Designing an antibody against a helical face of HypA

A protein surface that mixes nonpolar and charged side chains poses two problems at once. A binder must cover the nonpolar parts closely, and it must give any polar group it buries a partner to replace the water it displaces. Our example is HypA, a hydrogenase maturation factor from Hydrogenibacillus schlegelii, and the binder is an antibody Fv. The structures and binding effects described here all come from computation, and none has been measured in a laboratory.

The target sequence: MSHEVALMGDMLNLVAEDMQKRGLSKVKKLKLRVGTFSHSVPDALEMAFEIHKAMKAPILTEESTLEIEVEEARARCVICGHEYVPDHRVALCPNCGVPGGKLIAGDAIRILSYEGV

The starting antibody: VH: EVQLVQSGAEVKKPGESLKISCQAFGYDLTKHPIEWIRQMPGQGLEWIGLILPKYSYINYNENFKGQATLSADKSSSTAYLQWSSLKASDTAMYFCARTAGSLDSLDLESYWGQGTMVTVSS VL: DVVMTQTPLSLPVTPGEPASISCTSGQSLLFLKGLNLLHWYLQKPGQSPKLLIYKASNRYSGVPDRFSGSGSGTDFTLKISRVEAEDVGVYFCSQSYTVPPTFGQGTKLEIK

Computed backbone of the complex, before any changes:
């Protein structure tokens, strides 16, 4: 909970910095891409966004919305190079059985875009 | 009409605990943060913390963490400040407040309770 | 914590004359261009604080136009163009830029 609130705050600060360069003052829509291995889930980020609205974050209004696009995690085996969808419980390469493949997608939260006024 | 109505003045001895109530009228308690601020005699204002009851979110001033406890009861539209192990230096007027935030002037609503005087003396 | 410093701490004023109160922040309160998270409150004798000016320069609803706020970054000013007897009380600046929000020491305005 408090991790997602802090993370949302950091993202809103980045948006605010960009809005300042563009002469914008309020966010209408914020769009995120959330990886399935990002250590955050969409519901927690939605709640964090609503908390920032309730705390009267400067760039948000009651009408501000959050849109989340989920990105499936992908890994590449460090031994054989096979790409696969990793399992959080068991991270074995399905081709050779080696654990601990390298994540190549879906491990982050990224700001895709925002719409401002 | 939005009002924040606080419980009455209290006289305490050092080491005792405190529980102040703040009842909200004319407004859903859960829609905005309720903040607690104290004013020591002849001194400025100190922010204690805030609570958002809908999300069970509480943010404390680090200086009062471990001493102050914030809570709310949605059914009675009442927020509470509890203070453990009072000291004479905790003598102050305690306020609950609702501040409106980041929007235009119509969305900025600043309401303060009438205050609860707490006197801590032997 | 962000230190908020007000000057003067005591302000005797003749009715009808202007008054000015300065507030200096230990760090910039500018969140966006034109958006400073600095507010002014008036606490009349025996009352709770009441909001006068929000975000440096915006008058709160019901506040007379003789009150004005200005400034940006670290230095802010509250001005009263013509002081009236009802303006007596303690004026506080406050920042909401970072947690914990902090207040200036207060400026006691009195009619002399």
């Amino acid at each position: 909970m408090s991790h997602e609130v802090a993370l949302m705050g950091d993202m809103l600060n980045l948006v605010a910095e960009d809005m300042q360069k563009r002469g914008l003052s309020k966010v209408k829509k914020l769009k995120l891409r959330v990886g399935t291995f990002s250590h955050s889930v969409p519901d927690a980020l939605e709640m964090a966004f609503e908390i920032h609205k309730a705390m009267k974050a400067p760039i948000l209004t009651e009408e501000s919305t959050l849109e989340i696009e989920v990105e499936e995690a992908r890994a590449r085996c460090v031994i054989c190079g096979h790409e696969y969808v990793p399992d959080h419980r068991v991270a074995l390469c399905p081709n050779c059985g080696v654990p601990g493949g390298k994540l190549i997608a879906g491990d982050a939260i990224r700001i895709l875009s925002y719409e401002g006024v | 009409e939005v009002q924040l109505v606080q419980s009455g003045a209290e006289v305490k001895k050092p080491g005792e605990s405190l529980k102040i109530s703040c009842q909200a009228f004319g407004y859903d308690l859960t829609k905005h943060p309720i903040e607690w601020i104290r004013q020591m005699p002849g001194q400025g204002l100190e922010w204690i913390g805030l609570i958002l009851p809908k999300y069970s979110y509480i943010n404390y001033n680090e200086n009062f963490k471990g001493q102050a406890t914030l809570s709310a009861d949605k059914s009675s539209s009442t927020a509470y400040l509890q203070w453990s192990s009072l000291k004479a230096s905790d003598t102050a007027m305690y306020f609950c407040a609702r501040t409106a935030g980041s929007l235009d002037s119509l969305d900025l609503e600043s309401y303060w309770g009438q205050g609860t005087m707490v006197t801590v003396s032997s | 914590d962000v230190v908020m410093t007000q000057t003067p701490l005591s302000l005797p004023v003749t009715p009808g004359e202007p008054a000015s109160i300065s507030c200096t922040s230990g760090q910039s309160l500018l969140f966006l261009k034109g958006l400073n998270l600095l507010h002014w409150y008036l606490q009349k004798p025996g009352q709770s604080p009441k909001l006068l000016i929000y975000k440096a320069s915006n008058r709160y609803s019901g506040v007379p136009d003789r009150f004005s706020g200005s400034g940006s970054g670290t230095d802010f000013t509250l001005k009263i163009s013509r002081v009236e007897a009802e303006d007596v009380g303690v004026y506080f600046c406050s920042q909401s830029y970072t947690v914990p929000p902090t207040f200036g020491q207060g400026t006691k305005l009195e009619i002399k």

Residues are numbered sequentially along each chain, not by an antibody numbering scheme. In the starting model, heavy-chain CDR-H2 lies against the target's helices: L52 meets target I51, A54 and M55, Y55 meets target M47, E50 and I51, and Y57 meets target V5, I51 and M55. Heavy-chain H32 makes a hydrogen bond to target K56. In light-chain CDR-L1, F31 rests on target A16 and P58, and L32 on target A16 and Q20. Each design is built from the best one so far, called the baseline, and compared with it.

The first design, heavy-chain K31→R / light-chain F31→S, is computed to be strongly unfavorable. The lysine, in CDR-H1, has no steady target contact, whereas the phenylalanine covers target A16 and P58. The variant cannot be placed reliably, so its contacts are unknown. Losing the ring over a nonpolar patch is a plausible cause, but the two substitutions cannot be separated.

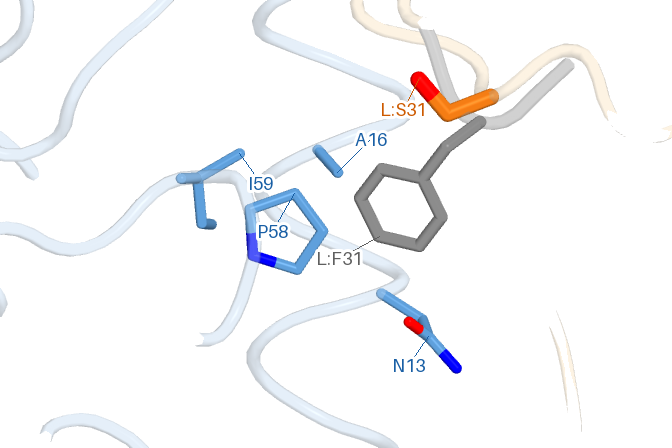
Light-chain F31→S, laid onto the earlier pose near target N13, A16, P58 and I59, with the old side chain gray, the new one orange and target residues blue. These views use one predicted model apiece and draw its polar contacts as dashes; the text goes by what most predictions agree on, which may be fewer bonds.

With light-chain F31→L / L35→Y, predicted affinity falls. Both positions lie in CDR-L1 near target P58, which F31 covers and L35 only grazes. Again no dependable pose emerges. Leucine may be a poor replacement for a flat ring against proline, or tyrosine may be too bulky at position 35. The starting antibody remains the baseline.

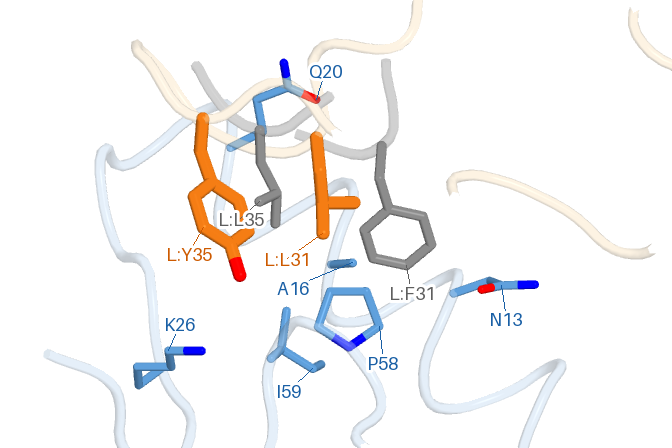
Light-chain F31→L / L35→Y, with target N13, A16, Q20, K26, P58 and I59.

Heavy-chain Y57→F is disfavored by the calculation. The tyrosine lies across target V5, I51 and M55, and phenylalanine keeps its ring while dropping the hydroxyl. This suggests that the hydroxyl matters, although it has no identified hydrogen bond to the target. The new pose is too uncertain to show why.

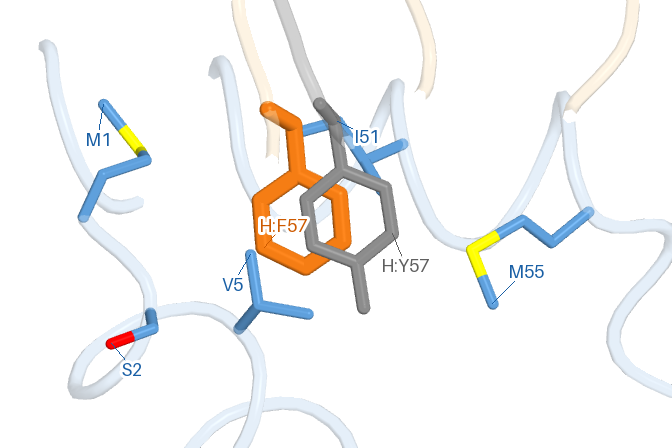
Heavy-chain Y57→F, with target M1, S2, V5, I51 and M55.

Light-chain L35→P is expected to be a weaker binder. The leucine only brushes target P58, and the variant has no trustworthy pose, so contacts explain little. Proline restricts the backbone and removes an amide hydrogen, which could disturb the shape of CDR-L1.

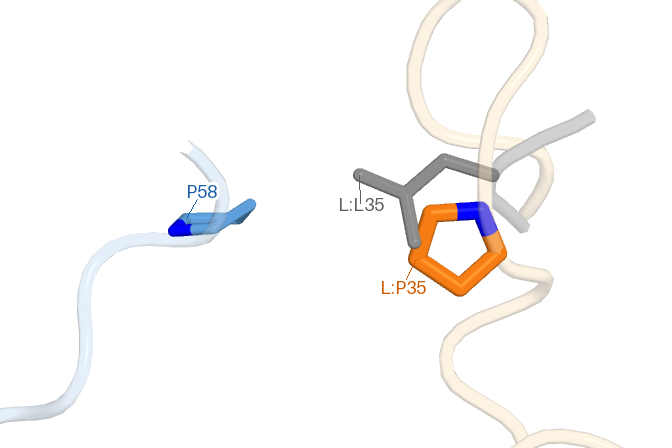
Light-chain L35→P beside target P58.

For heavy-chain S102→N / light-chain P100→S, predicted affinity rises. In CDR-H3, the serine just reaches target K56, and the longer asparagine lightly touches both K56 and M55. Light-chain position 100, in CDR-L3, has no steady target contact before or after. These small differences do not account for the gain, and neither substitution can be credited alone. Both are carried into the new baseline.

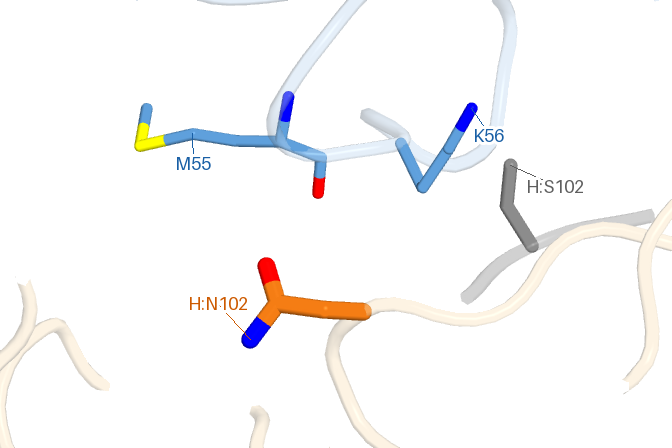
Heavy-chain S102→N near target M55 and K56, with the old binder laid onto the new pose.

Light-chain K33→I leaves predicted affinity about the same. This CDR-L1 lysine skims target Q20, while isoleucine sits against it more fully. Covering a polar glutamine with hydrocarbon may simply offer little reward. The baseline keeps its lysine.

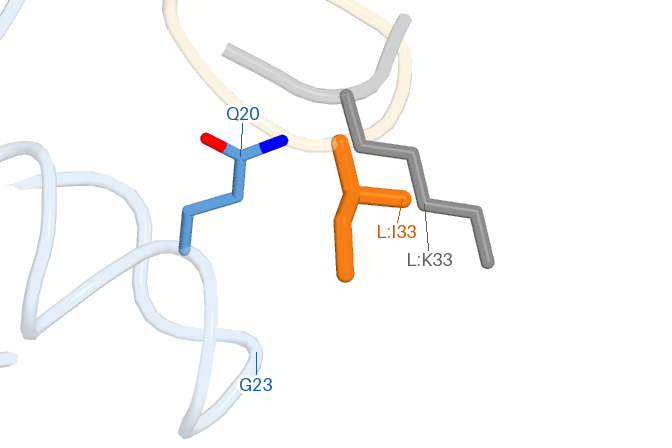
Light-chain K33→I, with target Q20 and G23.

Heavy-chain Y57→N is expected to be a much weaker binder. A short polar amide replaces the ring that spans target V5, I51 and M55, and the complex can no longer be modelled with confidence. Asparagine is probably too small and too polar for that patch. Compared with the milder loss for phenylalanine, this points to a role for the ring itself.

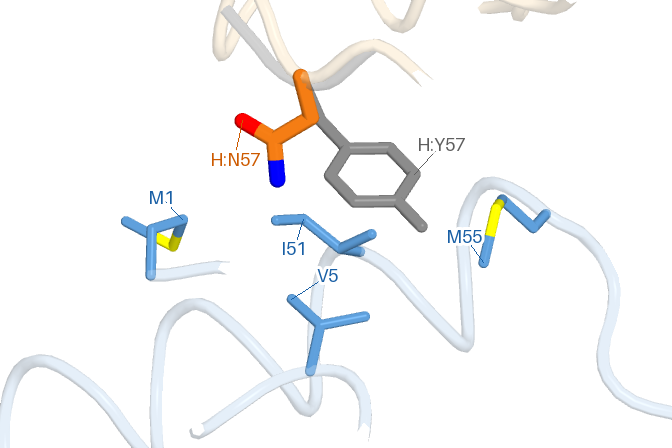
Heavy-chain Y57→N, laid onto the earlier pose near target M1, V5, I51 and M55.

Light-chain L35→V is computed to be unfavorable. Valine is nonpolar like leucine, but shorter and branched closer to the backbone, and it gives no reliable pose. Since proline also fares worse and the original contact with target P58 is marginal, we may infer that leucine's particular shape helps support the loop.

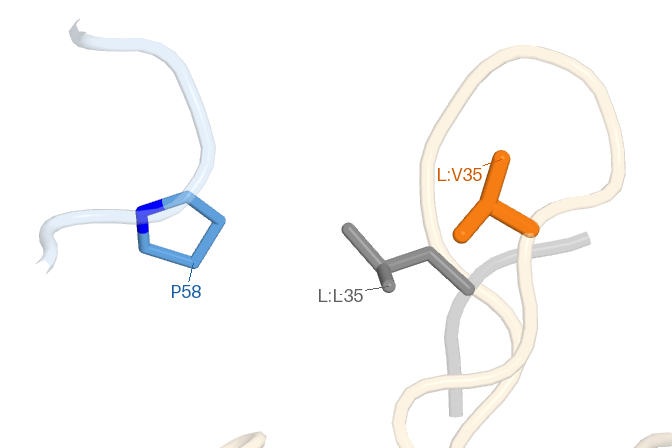
Light-chain L35→V beside target P58.

With light-chain K33→Q, predicted affinity falls steeply. The lysine's faint contact with target Q20 does not explain so large an effect, and the variant's placement is uncertain. Positive charge alone cannot be the requirement, because isoleucine is tolerated. Lysine and isoleucine both offer more hydrocarbon than glutamine, which is a tentative link between the two results.

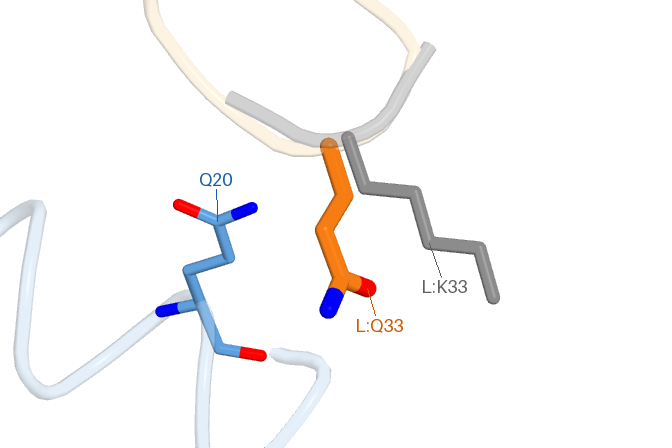
Light-chain K33→Q, laid onto the earlier pose near target Q20.

Light-chain F31→Y is favored by the calculation. The ring still rests on target A16 and P58, and the residue now also makes a hydrogen bond to target N13. The likely lesson is that tyrosine suits a boundary between nonpolar and polar surface, since its hydroxyl can reach a partner without sacrificing the ring's packing. This design becomes the baseline.

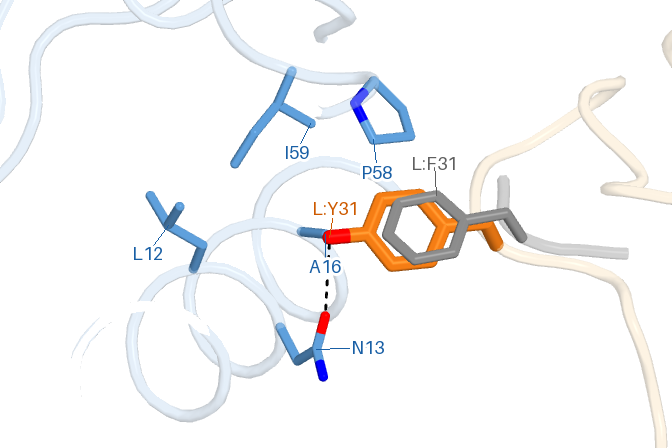
Light-chain F31→Y, with target L12, N13, A16, P58 and I59.

Heavy-chain Y55→M is computed to be highly unfavorable. Methionine meets the same target residues as tyrosine, M47, E50 and I51, but nearby heavy-chain L52 loses its contact with target I51. A broad, rigid ring probably fits this helix face and steadies CDR-H2 better than a flexible chain does. Notice that touching the same residues does not guarantee an equally good fit.

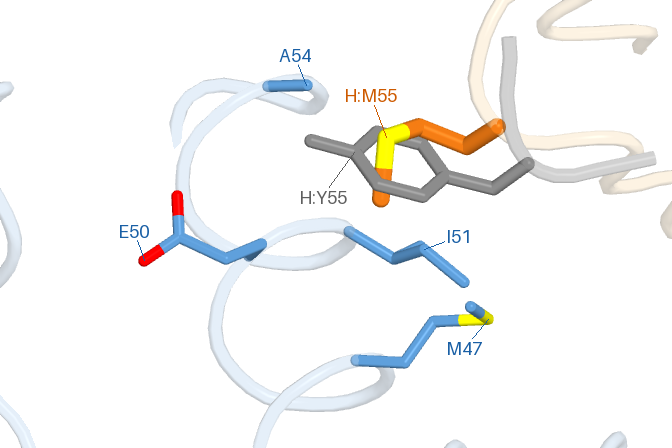
Heavy-chain Y55→M, with target M47, E50, I51 and A54.

Heavy-chain Y57→S is strongly disfavored by the calculation. Serine has a hydroxyl but lacks the ring that covers target V5, I51 and M55, and no convincing pose results. Together with phenylalanine and asparagine, it suggests that this position depends chiefly on aromatic bulk, with a further contribution from the tyrosine hydroxyl.

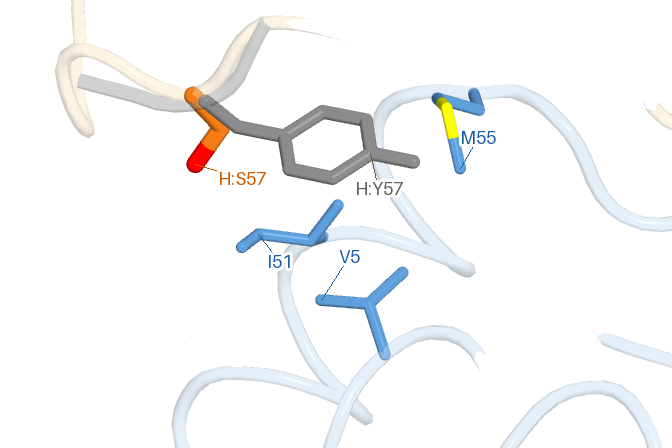
Heavy-chain Y57→S, laid onto the earlier pose near target V5, I51 and M55.

Heavy-chain L103→D is computed to be roughly neutral. This CDR-H3 leucine hardly meets target K56, whereas aspartate lies against it, forms a salt bridge with it and adds a hydrogen bond between the two backbones. Heavy-chain D104, however, gives up its packing and salt bridge with K56 and pairs with target K26 instead. Heavy-chain P33 gains contact with target M55, and heavy-chain N102 with target P58, while light-chain L37 loses P58. The gains and losses appear to cancel, and the substitution is not kept.

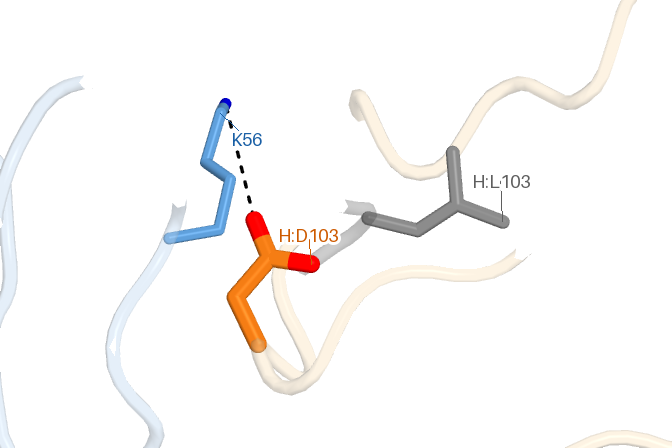
Heavy-chain L103→D beside target K56, with the old binder laid onto the new pose.

Heavy-chain L108→D is expected to be a stronger binder. The leucine, also in CDR-H3, has no steady target contact, and the aspartate just reaches target K56. Heavy-chain D104 again moves its salt bridge from K56 to target K26, and heavy-chain P33 again gains target M55. Those shifts also occur with L103→D, so they cannot by themselves explain the gain. Here D104 keeps its packing on K56 and light-chain L37 stays on target P58. The added negative charge may also ease repulsion between K56 and nearby heavy-chain R98. The substitution is kept.

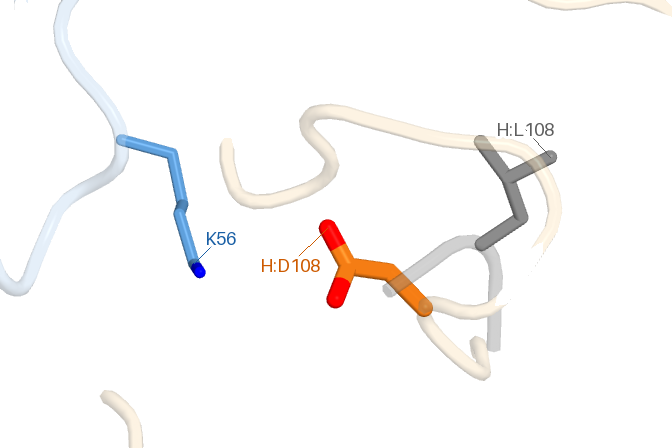
Heavy-chain L108→D beside target K56.

This last design is the best overall, combining heavy-chain S102→N / L108→D with light-chain F31→Y / P100→S. Its predicted affinity is far above that of the starting antibody, although the modelled interface carries only moderate confidence.

The final antibody: VH: EVQLVQSGAEVKKPGESLKISCQAFGYDLTKHPIEWIRQMPGQGLEWIGLILPKYSYINYNENFKGQATLSADKSSSTAYLQWSSLKASDTAMYFCARTAGNLDSLDDESYWGQGTMVTVSS VL: DVVMTQTPLSLPVTPGEPASISCTSGQSLLYLKGLNLLHWYLQKPGQSPKLLIYKASNRYSGVPDRFSGSGSGTDFTLKISRVEAEDVGVYFCSQSYTVSPTFGQGTKLEIK

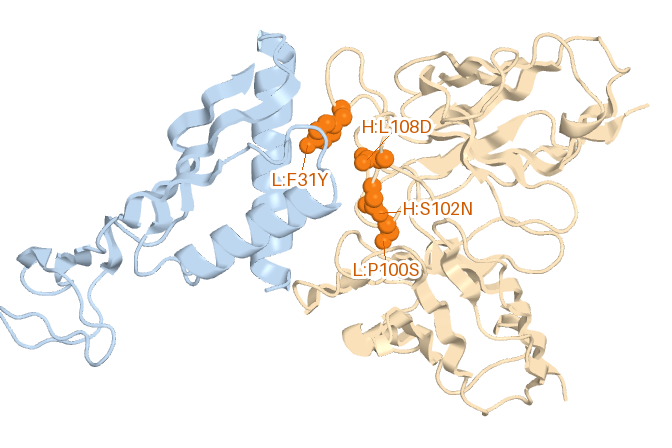
The final complex, with the target pale blue, the binder pale orange and the side chains that differ from the start as orange spheres.

The predictions favor a binder that covers two largely nonpolar patches. On the patch around target V5, M47, I51, A54 and M55, they favor tyrosines at heavy-chain 55 and 57, accompanied in the model by heavy-chain P33, L50 and L52. Around target A16 and P58, they favor a tyrosine at light-chain 31 that can also bond to target N13, with light-chain L32 and L37 supplying further packing. Near target K26 and K56, they favor acidic CDR-H3 residues, with heavy-chain D108 joining the existing D104, though an aspartate at heavy-chain 103 brings no net gain.

The calculations argue against replacing either CDR-H2 tyrosine, especially with a small polar or flexible side chain. They also disfavor proline or valine at light-chain 35 and glutamine at light-chain 33, even though the original residues there make only glancing contact with the target.